The target is a NIPSNAP family protein from Microbacterium yannicii.

Target sequence: MPASGPPPGRRRRAAKRAPDPASRPADVVDAPGDTAEVRHNRSRAGRSLAGSTDERSPMITIHLRYEIDPEKLEEFTQYGREWIRLVNRLGGTHHGYFMPSEGDSDEAFALFTFPSMAEYEAYRIASRTDPECVAAFQFARDTQCIRRYERRFQTPVFD

Starting binder sequence: RKIKYLDDETYDRLKKMYFKLLEKAKKKGDLTDKTFEKIFKKMIKKNDNPEDVEDFFYQFFMQ

Here is the predicted structure of the unmutated complex.
């Protein structure tokens, strides 16, 4: 039996189980913690004003890791400066963008904190219609400075 | 996940569709996470290529 042509190569190899497009809003979720438990618990628990101070969601830091086009560092820097302002205007505390320096030339990070997951969620809803946020999203689209991003949620430890 | 940038024509069409649905939803009441889930599902139903809608949302909300 000859080691004949590349039978696997002939078949269209589906990317490793591409996301199910029709019924999956998961690719559009803002954060993993937003999808089920936080949203459900917040809507139920928010009606009690007499509860203990522990009924509020804990402070949350959003950690964005970007893979950027290294030929577009100036554009990405402009994107970052705008989002520092926008996050601060919409109720967060932005800790800054951290650009490539030594090492990899295409990796950057941003961190910002909200007083609670609920306030983060309100910020996300507002940002989807805010004209300045929409313009900032359009700028990232127009420049294509971002190749990949990942969003994580972390509990901050401050002084 | 790597961003798959849509061509300008598709992006602009989906952006217009998104904001049309968004404006309609704003007139009905407060926006919630469920509002955006409904908009996403409706855009999936209205488009022959649902992957384009997924790519639109991923690149449009990438902050």
């Amino acid at each position: 039996m000859p080691a004949s042509g590349p039978p696997p190569g002939r078949r269209r190899r589906a990317a490793k189980r591409a996301p199910d497009p029709a019924s999956r809003p998961a690719d559009v979720v803002d954060a993993p913690g937003d999808t089920a438990e936080v949203r459900h618990n917040r809507s139920r628990a928010g009606r009690s004003l007499a509860g203990s101070t522990d009924e509020r969601s804990p402070m949350i830091t959003i950690h964005l890791r970007y893979e950027i086009d290294p030929e577009k560092l100036e554009e990405f820097t402009q994107y970052g400066r705008e989002w520092i302002r926008l996050v601060n205007r919409l109720g967060g505390t932005h800790h800054g963008y951290f650009m490539p320096s030594e090492g990899d030339s295409d990796e950057a990070f941003a961190l910002f904190t909200f007083p609670s997951m609920a306030e983060y969620e309100a910020y996300r809803i507002a940002s989807r219609t805010d004209p300045e946020c929409v313009a900032a999203f359009q700028f990232a689209r127009d420049t294509q400075c971002i190749r990949r991003y990942e969003r994580r949620f972390q509990t901050p430890v401050f002084d | 996940r790597k961003i798959k940038y849509l061509d300008d024509e598709t992006y602009d069409r989906l952006k217009k569709m998104y904001f049309k649905l968004l404006e309609k939803a704003k007139k009905k009441g407060d926006l919630t996470d469920k509002t955006f889930e409904k908009i996403f599902k409706k855009m999936i139903k209205k488009n022959d290529n649902p992957e384009d809608v997924e790519d639109f949302f991923y690149q449009f909300f990438m902050q």

All structures, and the effect of every sequence change, come from computational prediction rather than measurement.

The first step puts phenylalanine in place of binder Tyr18, a first-helix residue that hydrogen bonds to the backbone of target Arg128. Predicted binding is far weaker than for the starting design, which remains the reference. The variant finds no reliable placement on the target. Only a hydroxyl has been removed, so its hydrogen bond probably helps hold this helix in position.

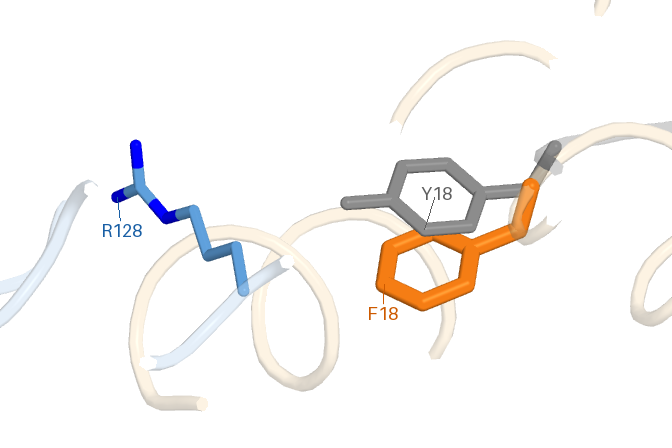
Phenylalanine (new, orange) in place of Tyr18 (old, gray), overlaid on the reference pose beside target Arg128 (blue). Each close-up shows one of several predicted models, with close polar atoms joined by dashes; the text follows the consensus of the predictions, so the two can differ.

Alanine in place of Glu23 changes a first-helix residue with no lasting target contact. Predicted binding is essentially unchanged, and the reference stays. The binder shifts, but alanine makes no lasting contact either, so the glutamate appears dispensable.

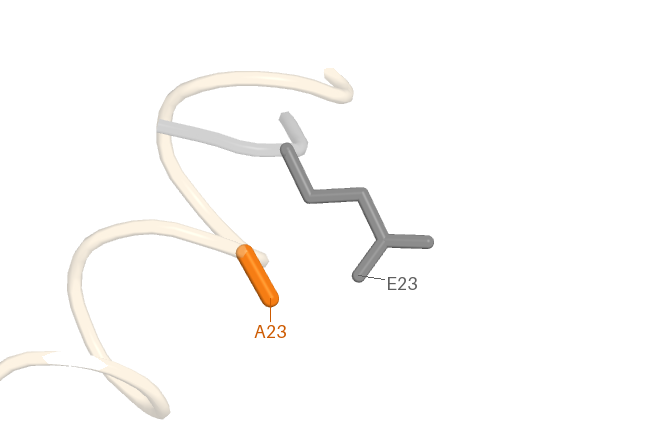
Alanine in place of Glu23, with no target residue near enough to show.

Further along that helix, glutamate in place of Lys26 reverses the charge of a residue that grazes target Thr129. Predicted binding is weaker, and the replacement is dropped. Glutamate has no stable contact, and in the shifted pose the backbone of binder Gln63 bonds to target Tyr66 instead of Arg151. These changes do not clearly explain the loss.

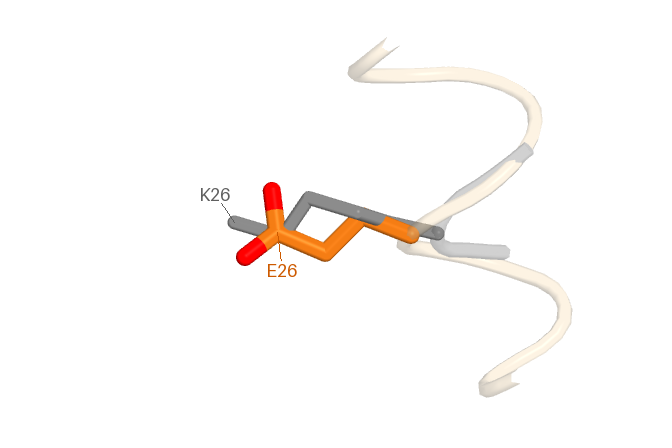
Glutamate in place of Lys26, with the reference overlaid on the new pose and no target residue in range.

The next step combines leucine in place of Glu51, serine in place of Tyr58, glutamine in place of Phe60 and valine in place of Met62, in and just after the third helix. Glu51 only brushes target Pro21, but Tyr58 packs and hydrogen bonds with target Tyr149, Phe60 lies against target Phe137, and Met62 meets target Ala140, Ile146 and Tyr149. The variant is predicted to bind far more weakly and is discarded. It has no dependable pose. Shrinking three packing side chains plausibly removes too much nonpolar surface, though their effects cannot be separated.

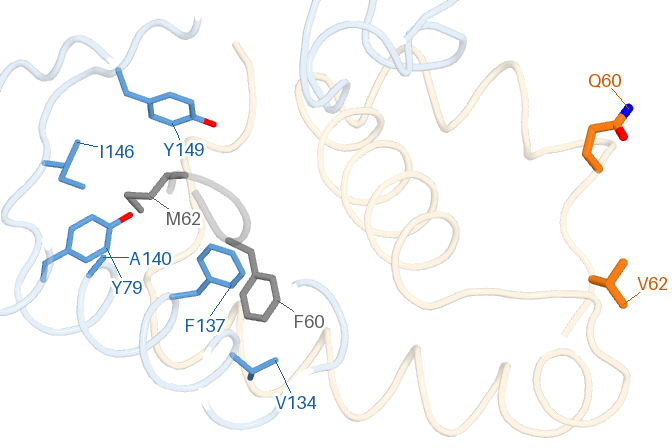
Valine in place of Met62 and glutamine in place of Phe60, overlaid on the reference pose near target Phe137, Ala140, Ile146 and Tyr149.

Valine in place of Leu22 shortens a first-helix side chain that rests on target Thr129. Predicted binding is stronger, and this variant becomes the reference. Valine keeps the Thr129 contact, while the pose shifts and binder Phe36 leaves target Ile125. The smaller side chain may let the helix settle more comfortably, but the contacts offer no direct explanation.

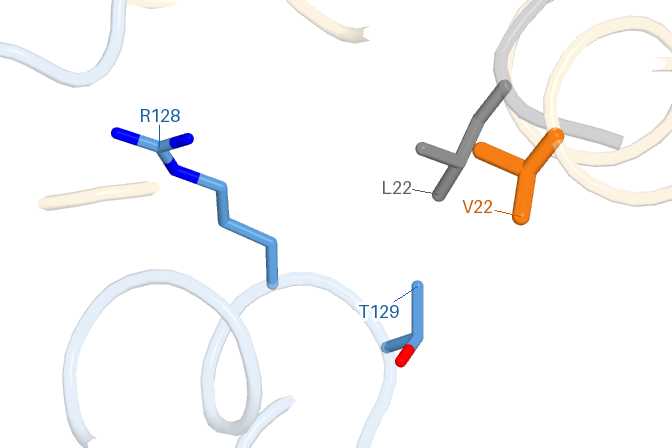
Valine in place of Leu22, beside target Arg128 and Thr129.

Leucine in place of Ile3, tyrosine in place of both Phe36 and Phe40, and leucine in place of Gln63 are introduced together. Ile3 pairs its backbone with target Arg147 and packs along that strand. On the second helix, Phe36 meets target Arg128 and Thr129, and Phe40 meets target Pro32. The terminal Gln63 packs against target Trp83 and Phe137 and hydrogen bonds to target Tyr66, Tyr79, Tyr97, Arg124 and Arg151. Predicted binding is much weaker, so the Val22 reference stands. No convincing complex forms. Leucine cannot supply glutamine's side-chain hydrogen bonds, which is one possible cause among the four replacements.

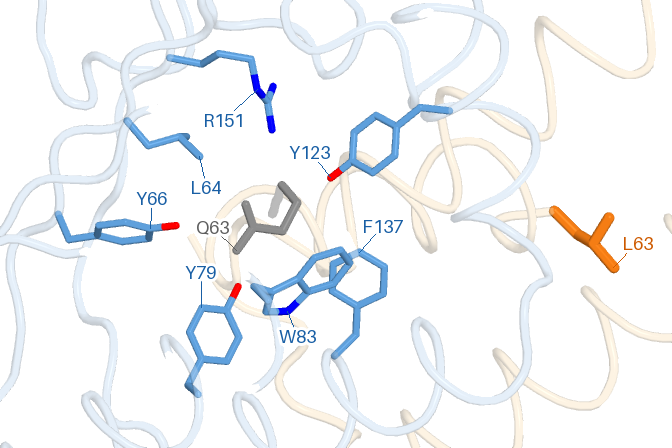
Leucine in place of Gln63, overlaid on the reference pose among target Tyr66, Tyr79, Trp83, Phe137 and Arg151.

At the other end of the chain, glutamine in place of Arg1 neutralizes a side chain that lightly touches target Ala18 and Arg148. Predicted binding stays about level, and arginine is retained. Glutamine only skims target Arg147 and Arg148, suggesting that charge matters little at so marginal a contact.

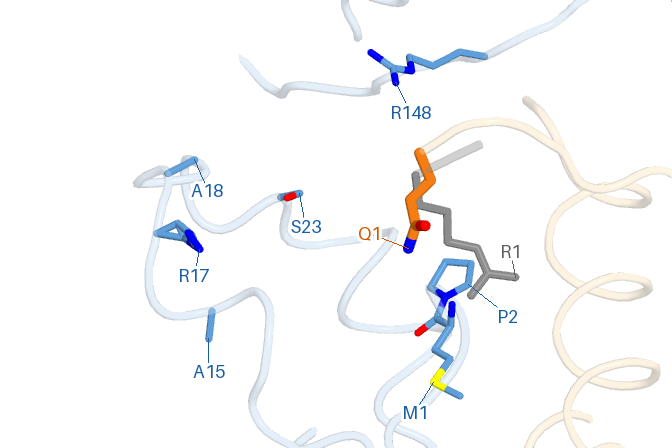
Glutamine in place of Arg1, near target Arg17, Ala18 and Arg148.

The following step uses lysine in place of Tyr11, serine in place of Lys15, and leucine in place of both Phe36 and Phe40. Tyr11 and Lys15, on the first helix, hydrogen bond to target Gln138, and Tyr11 also packs against it and target Arg141. The phenylalanines contact target Arg128, Thr129 and Pro32. Predicted binding is far weaker, and none of the replacements is kept. The binder docks differently: Lys11 and Leu40 lack stable contacts, Ser15 bonds to target Arg141, and Leu36 meets target Thr129, Pro131 and Val134. Losing three rings may undermine the original arrangement, and Lys11 could also be repelled by target Arg141.

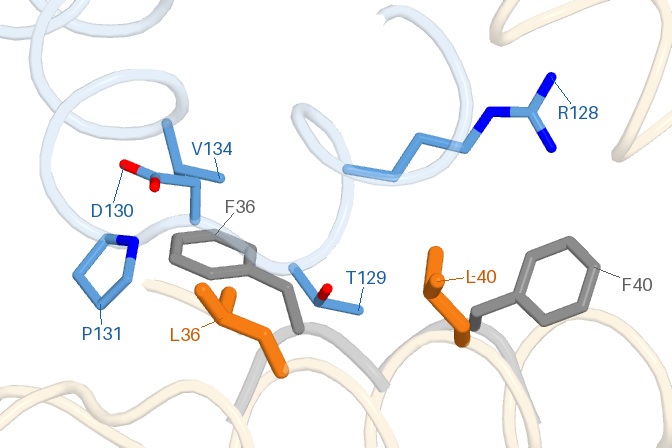
Leucine in place of Phe36 and Phe40, with the reference overlaid on the new pose near target Thr129, Pro131 and Val134.

Tryptophan in place of Phe40 enlarges the ring that lies against target Pro32. There is no appreciable change in predicted binding, and the reference is kept. Tryptophan contacts target Val29 instead. Binder Lys2 gains a salt bridge to target Glu67 and binder Gln59 a hydrogen bond to target Arg141, while contacts with target Gln138, Ala140 and Tyr79 are lost. The gains and losses may simply cancel.

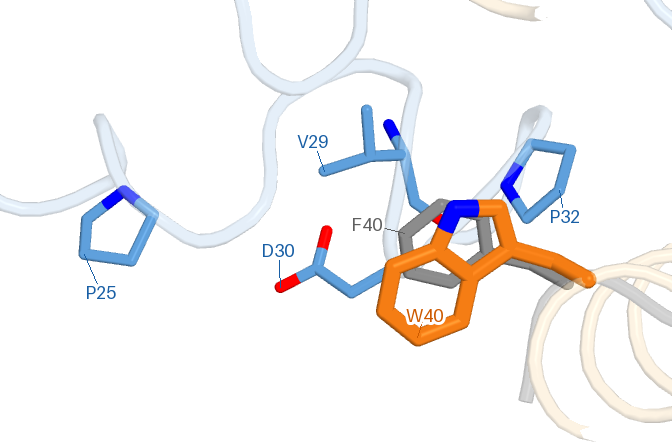
Tryptophan in place of Phe40, near target Pro25, Val29 and Pro32.

Another step brings leucine in place of Arg1, methionine in place of Leu31, glycine in place of Asp33 and glutamine in place of Glu37. Arg1 is peripheral, the loop residue Leu31 grazes target Ile125 and Thr129, and Glu37 has no regular partner. Asp33 forms a salt bridge with target Arg128 but sits near the like-charged target Glu121. Predicted binding is much weaker, and the set is rejected. The complex has no well-defined pose. Glycine removes the salt bridge and could loosen the second helix, but its role is not isolated.

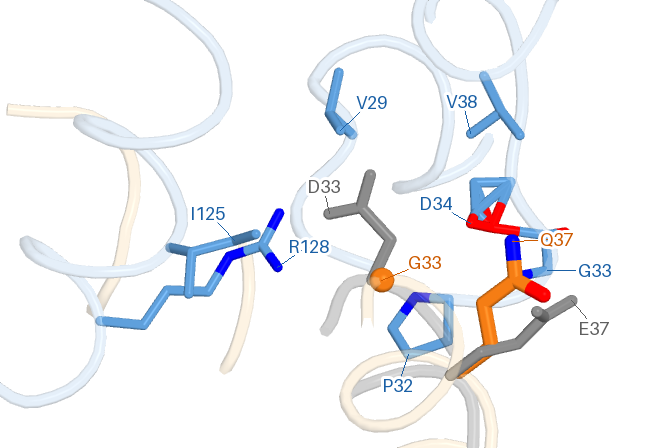
Glycine in place of Asp33 and glutamine in place of Glu37, overlaid on the reference pose near target Pro32, Ile125 and Arg128.

Tyrosine in place of Asp7 alters the residue just before the first helix, whose backbone hydrogen bonds to target Arg141. The result is far weaker predicted binding, leaving the reference as it was. The variant cannot be placed with confidence. A backbone contact does not itself require aspartate, so the cause may be structural: aspartate often caps the start of a helix, a role tyrosine fills poorly.

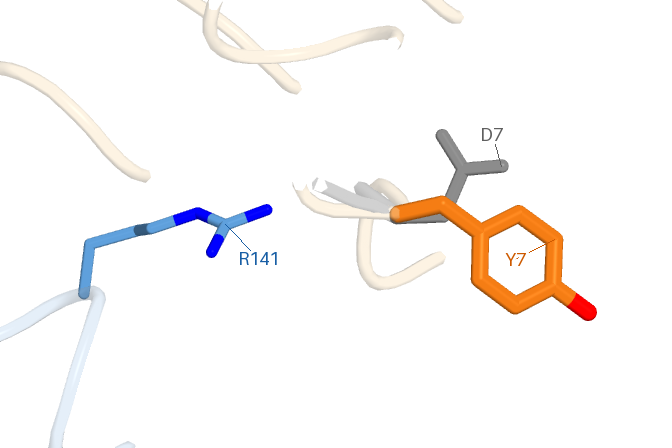
Tyrosine in place of Asp7, overlaid on the reference pose beside target Arg141.

Phenylalanine in place of Tyr11 removes the hydroxyl from a residue that bonds to target Gln138 and packs against Gln138 and Arg141. Predicted binding is stronger, and the design carrying Val22 and Phe11 becomes the reference. The ring stays on Arg141, and binder Phe60 now packs against Gln138. Binder Val22 leaves target Thr129, and binder Asp33 loses its salt bridge. The ring thus seems to be the useful part of residue 11, and removing the hydroxyl may free Gln138 to meet Phe60.

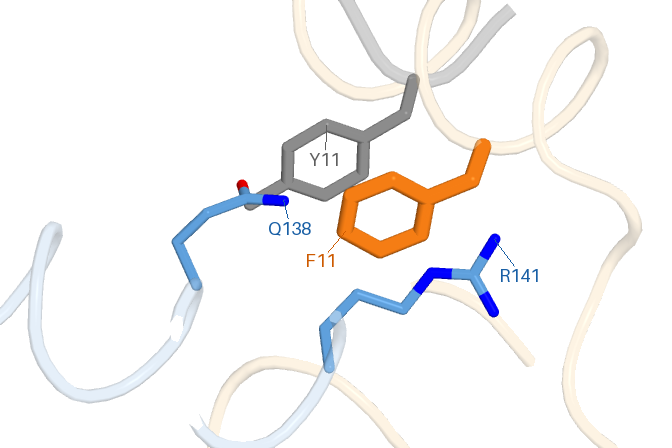
Phenylalanine in place of Tyr11, beside target Gln138 and Arg141.

Leucine in place of Phe36, this time alone, removes the ring that lies on target Arg128 and Thr129. Predicted binding is about the same, and phenylalanine stays. Leucine packs against target Ile125, and binder Tyr18 loses its bond to the backbone of target Arg128. That bond is therefore not essential in every pose, and this replacement alone is unlikely to explain the earlier loss in combination.

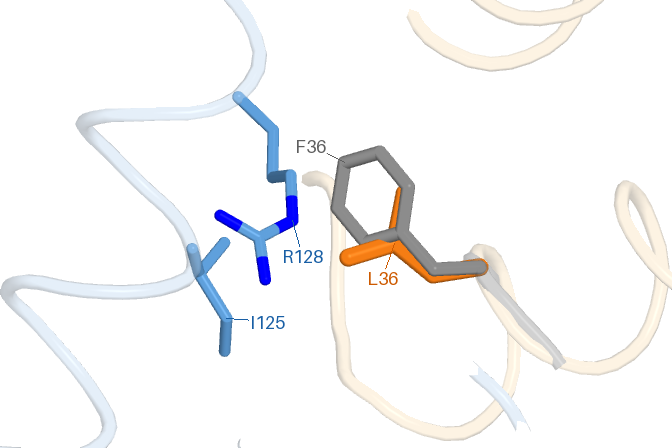
Leucine in place of Phe36, with the reference overlaid on the new pose near target Ile125 and Arg128.

Tryptophan in place of Phe36 presents a larger ring to the same two target residues. Again predicted binding hardly moves, and the reference is unchanged. Tryptophan spans target Ile125, Arg128 and Thr129. Binder Val22 regains Thr129, while binder Phe60 loses target Gln138. This surface appears to accept nonpolar side chains of several sizes without rewarding extra bulk.

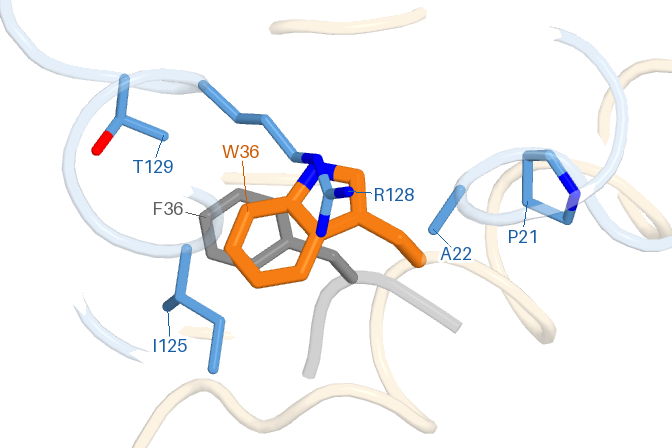
Tryptophan in place of Phe36, near target Ile125, Arg128 and Thr129.

Glutamate in place of Asp48 lengthens a loop residue with no persistent target contact. Predicted binding is comparable, and aspartate is retained. Glutamate also finds no partner, as might be expected of a conservative replacement outside the interface.

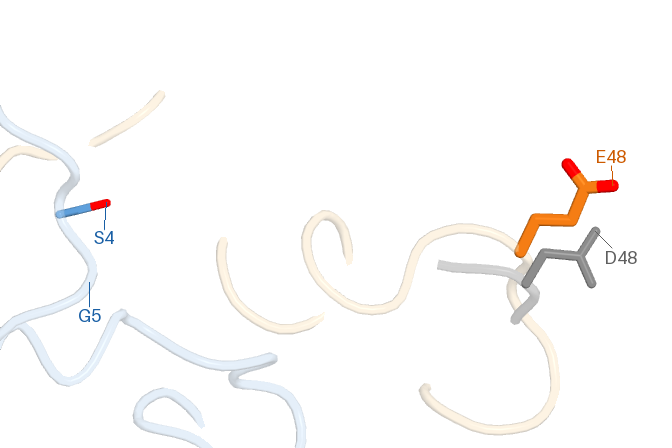
Glutamate in place of Asp48, near target Ser4 and Gly5.

In the same loop, phenylalanine in place of Asn49 changes another residue without a stable target contact. Predicted binding is far weaker, and the replacement is discarded. No reliable pose emerges, and the contacts do not explain why. Asparagine may help shape the turn into the third helix.

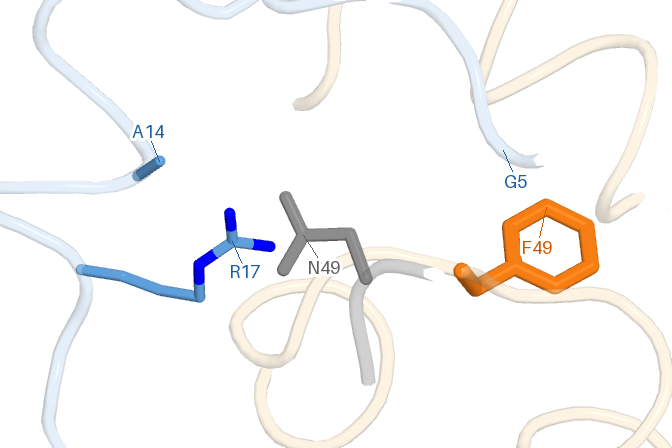
Phenylalanine in place of Asn49, overlaid on the reference pose near target Gly5, Ala14 and Arg17.

Lysine in place of Phe11, methionine in place of Phe36, serine in place of Asp48 and aspartate in place of Gln59 make up the next step. Phe11 packs against target Arg141, and Gln59, in the third helix, hydrogen bonds to it. Phe36 lies on target Arg128 and Thr129, and Asp48 has no partner. Predicted binding falls sharply, so the reference holds. The binder lacks a credible placement. Both Arg141 partners have changed, and lysine again brings a positive charge toward that arginine, though no single replacement can be blamed.

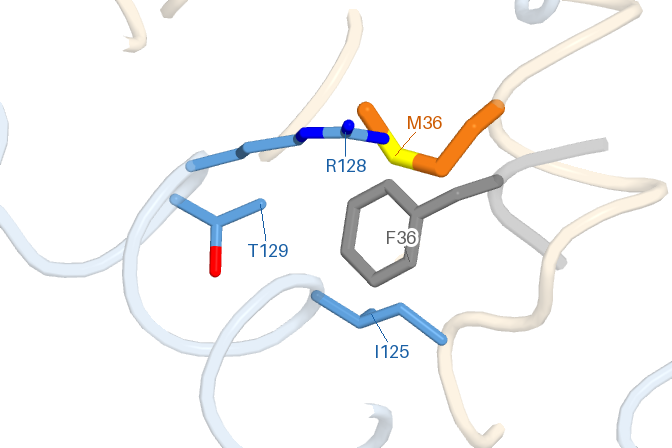
Methionine in place of Phe36, near target Ile125, Arg128 and Thr129.

Phenylalanine in place of Asp8 changes a first-helix residue that forms a salt bridge with target Arg141. The variant is predicted to bind more weakly and is not adopted. The ring packs against the arginine, but this apparently does not make up for the lost charge pairing.

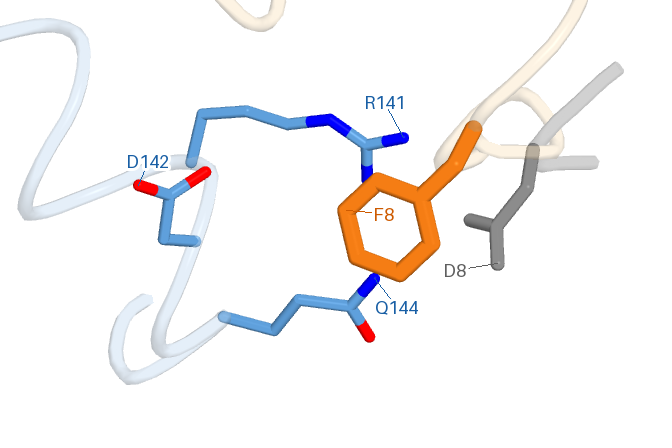
Phenylalanine in place of Asp8, near target Arg141, Asp142 and Gln144.

A further step joins glutamate in place of Lys2, glutamate in place of Lys26, phenylalanine in place of Leu31 and isoleucine in place of Met62. Lys2 brushes target Arg147 and Arg148, Lys26 now has no lasting contact, and Leu31 grazes target Ile125 and Thr129. Met62 packs against target Ile146 and Tyr149, with a backbone bond to target Arg151. Predicted binding is stronger, and all four replacements enter the reference. Phe31 packs against target Arg128 and Thr129, Ile62 keeps methionine's contacts and adds a backbone bond to target Arg124, and both glutamates remain marginal. Binder Arg1 pairs its backbone with target Tyr149, Val22 returns to Thr129, and the backbone of binder Phe61 bonds to Arg124. Binder Tyr5 and Asp7 lose target Arg141, and Gln63 loses its backbone bond to Arg124. Fuller packing and the added backbone bonds may account for the gain, but no replacement is isolated. Glu26, unfavorable alone in the starting design, is at least tolerated here.

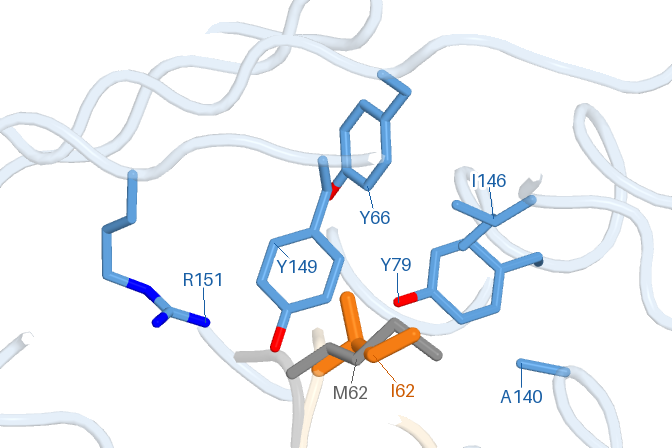
Isoleucine in place of Met62, near target Ala140, Ile146, Tyr149 and Arg151.

This reference is the best design overall, with a confidently modelled interface and far stronger predicted binding than the start. It carries Glu2, Phe11, Val22, Glu26, Phe31 and Ile62.

Final binder sequence: REIKYLDDETFDRLKKMYFKLVEKAEKKGDFTDKTFEKIFKKMIKKNDNPEDVEDFFYQFFIQ

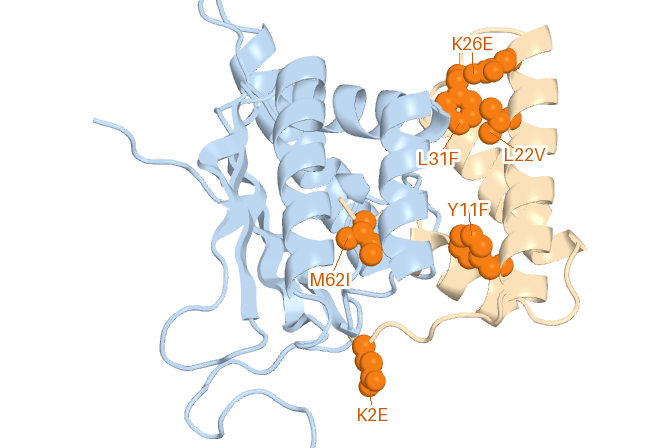
The final complex, with the target in pale blue, the binder in pale orange and the changed side chains as orange spheres.

The predictions favor a binder that holds the target's Ile146 to Tyr149 strand through backbone hydrogen bonds from positions 1, 3 and 5, with packing from Ile3, Tyr58 and Ile62. Binder Phe60 and Phe61 cover target Phe137, and the polar Gln63 sits among target Tyr66, Tyr79, Trp83, Tyr97, Tyr123 and Arg124. Support for these side chains rests on modelled contacts and combined replacements only.

Single replacements give firmer guidance. Near target Arg141, the predictions favor aspartate at binder positions 7 and 8 and phenylalanine at 11. Near target Arg128 and Thr129, they favor tyrosine at 18 and the compact valine at 22, while a ring at 31 belongs to the best combination. Positions 36 and 40 accept larger rings without benefit, and positions 1, 23 and 48 tolerate modest changes. The predictions argue against removing the Tyr18 hydroxyl, putting aromatic residues at 7, 8 or 49, and shrinking several interface side chains at once.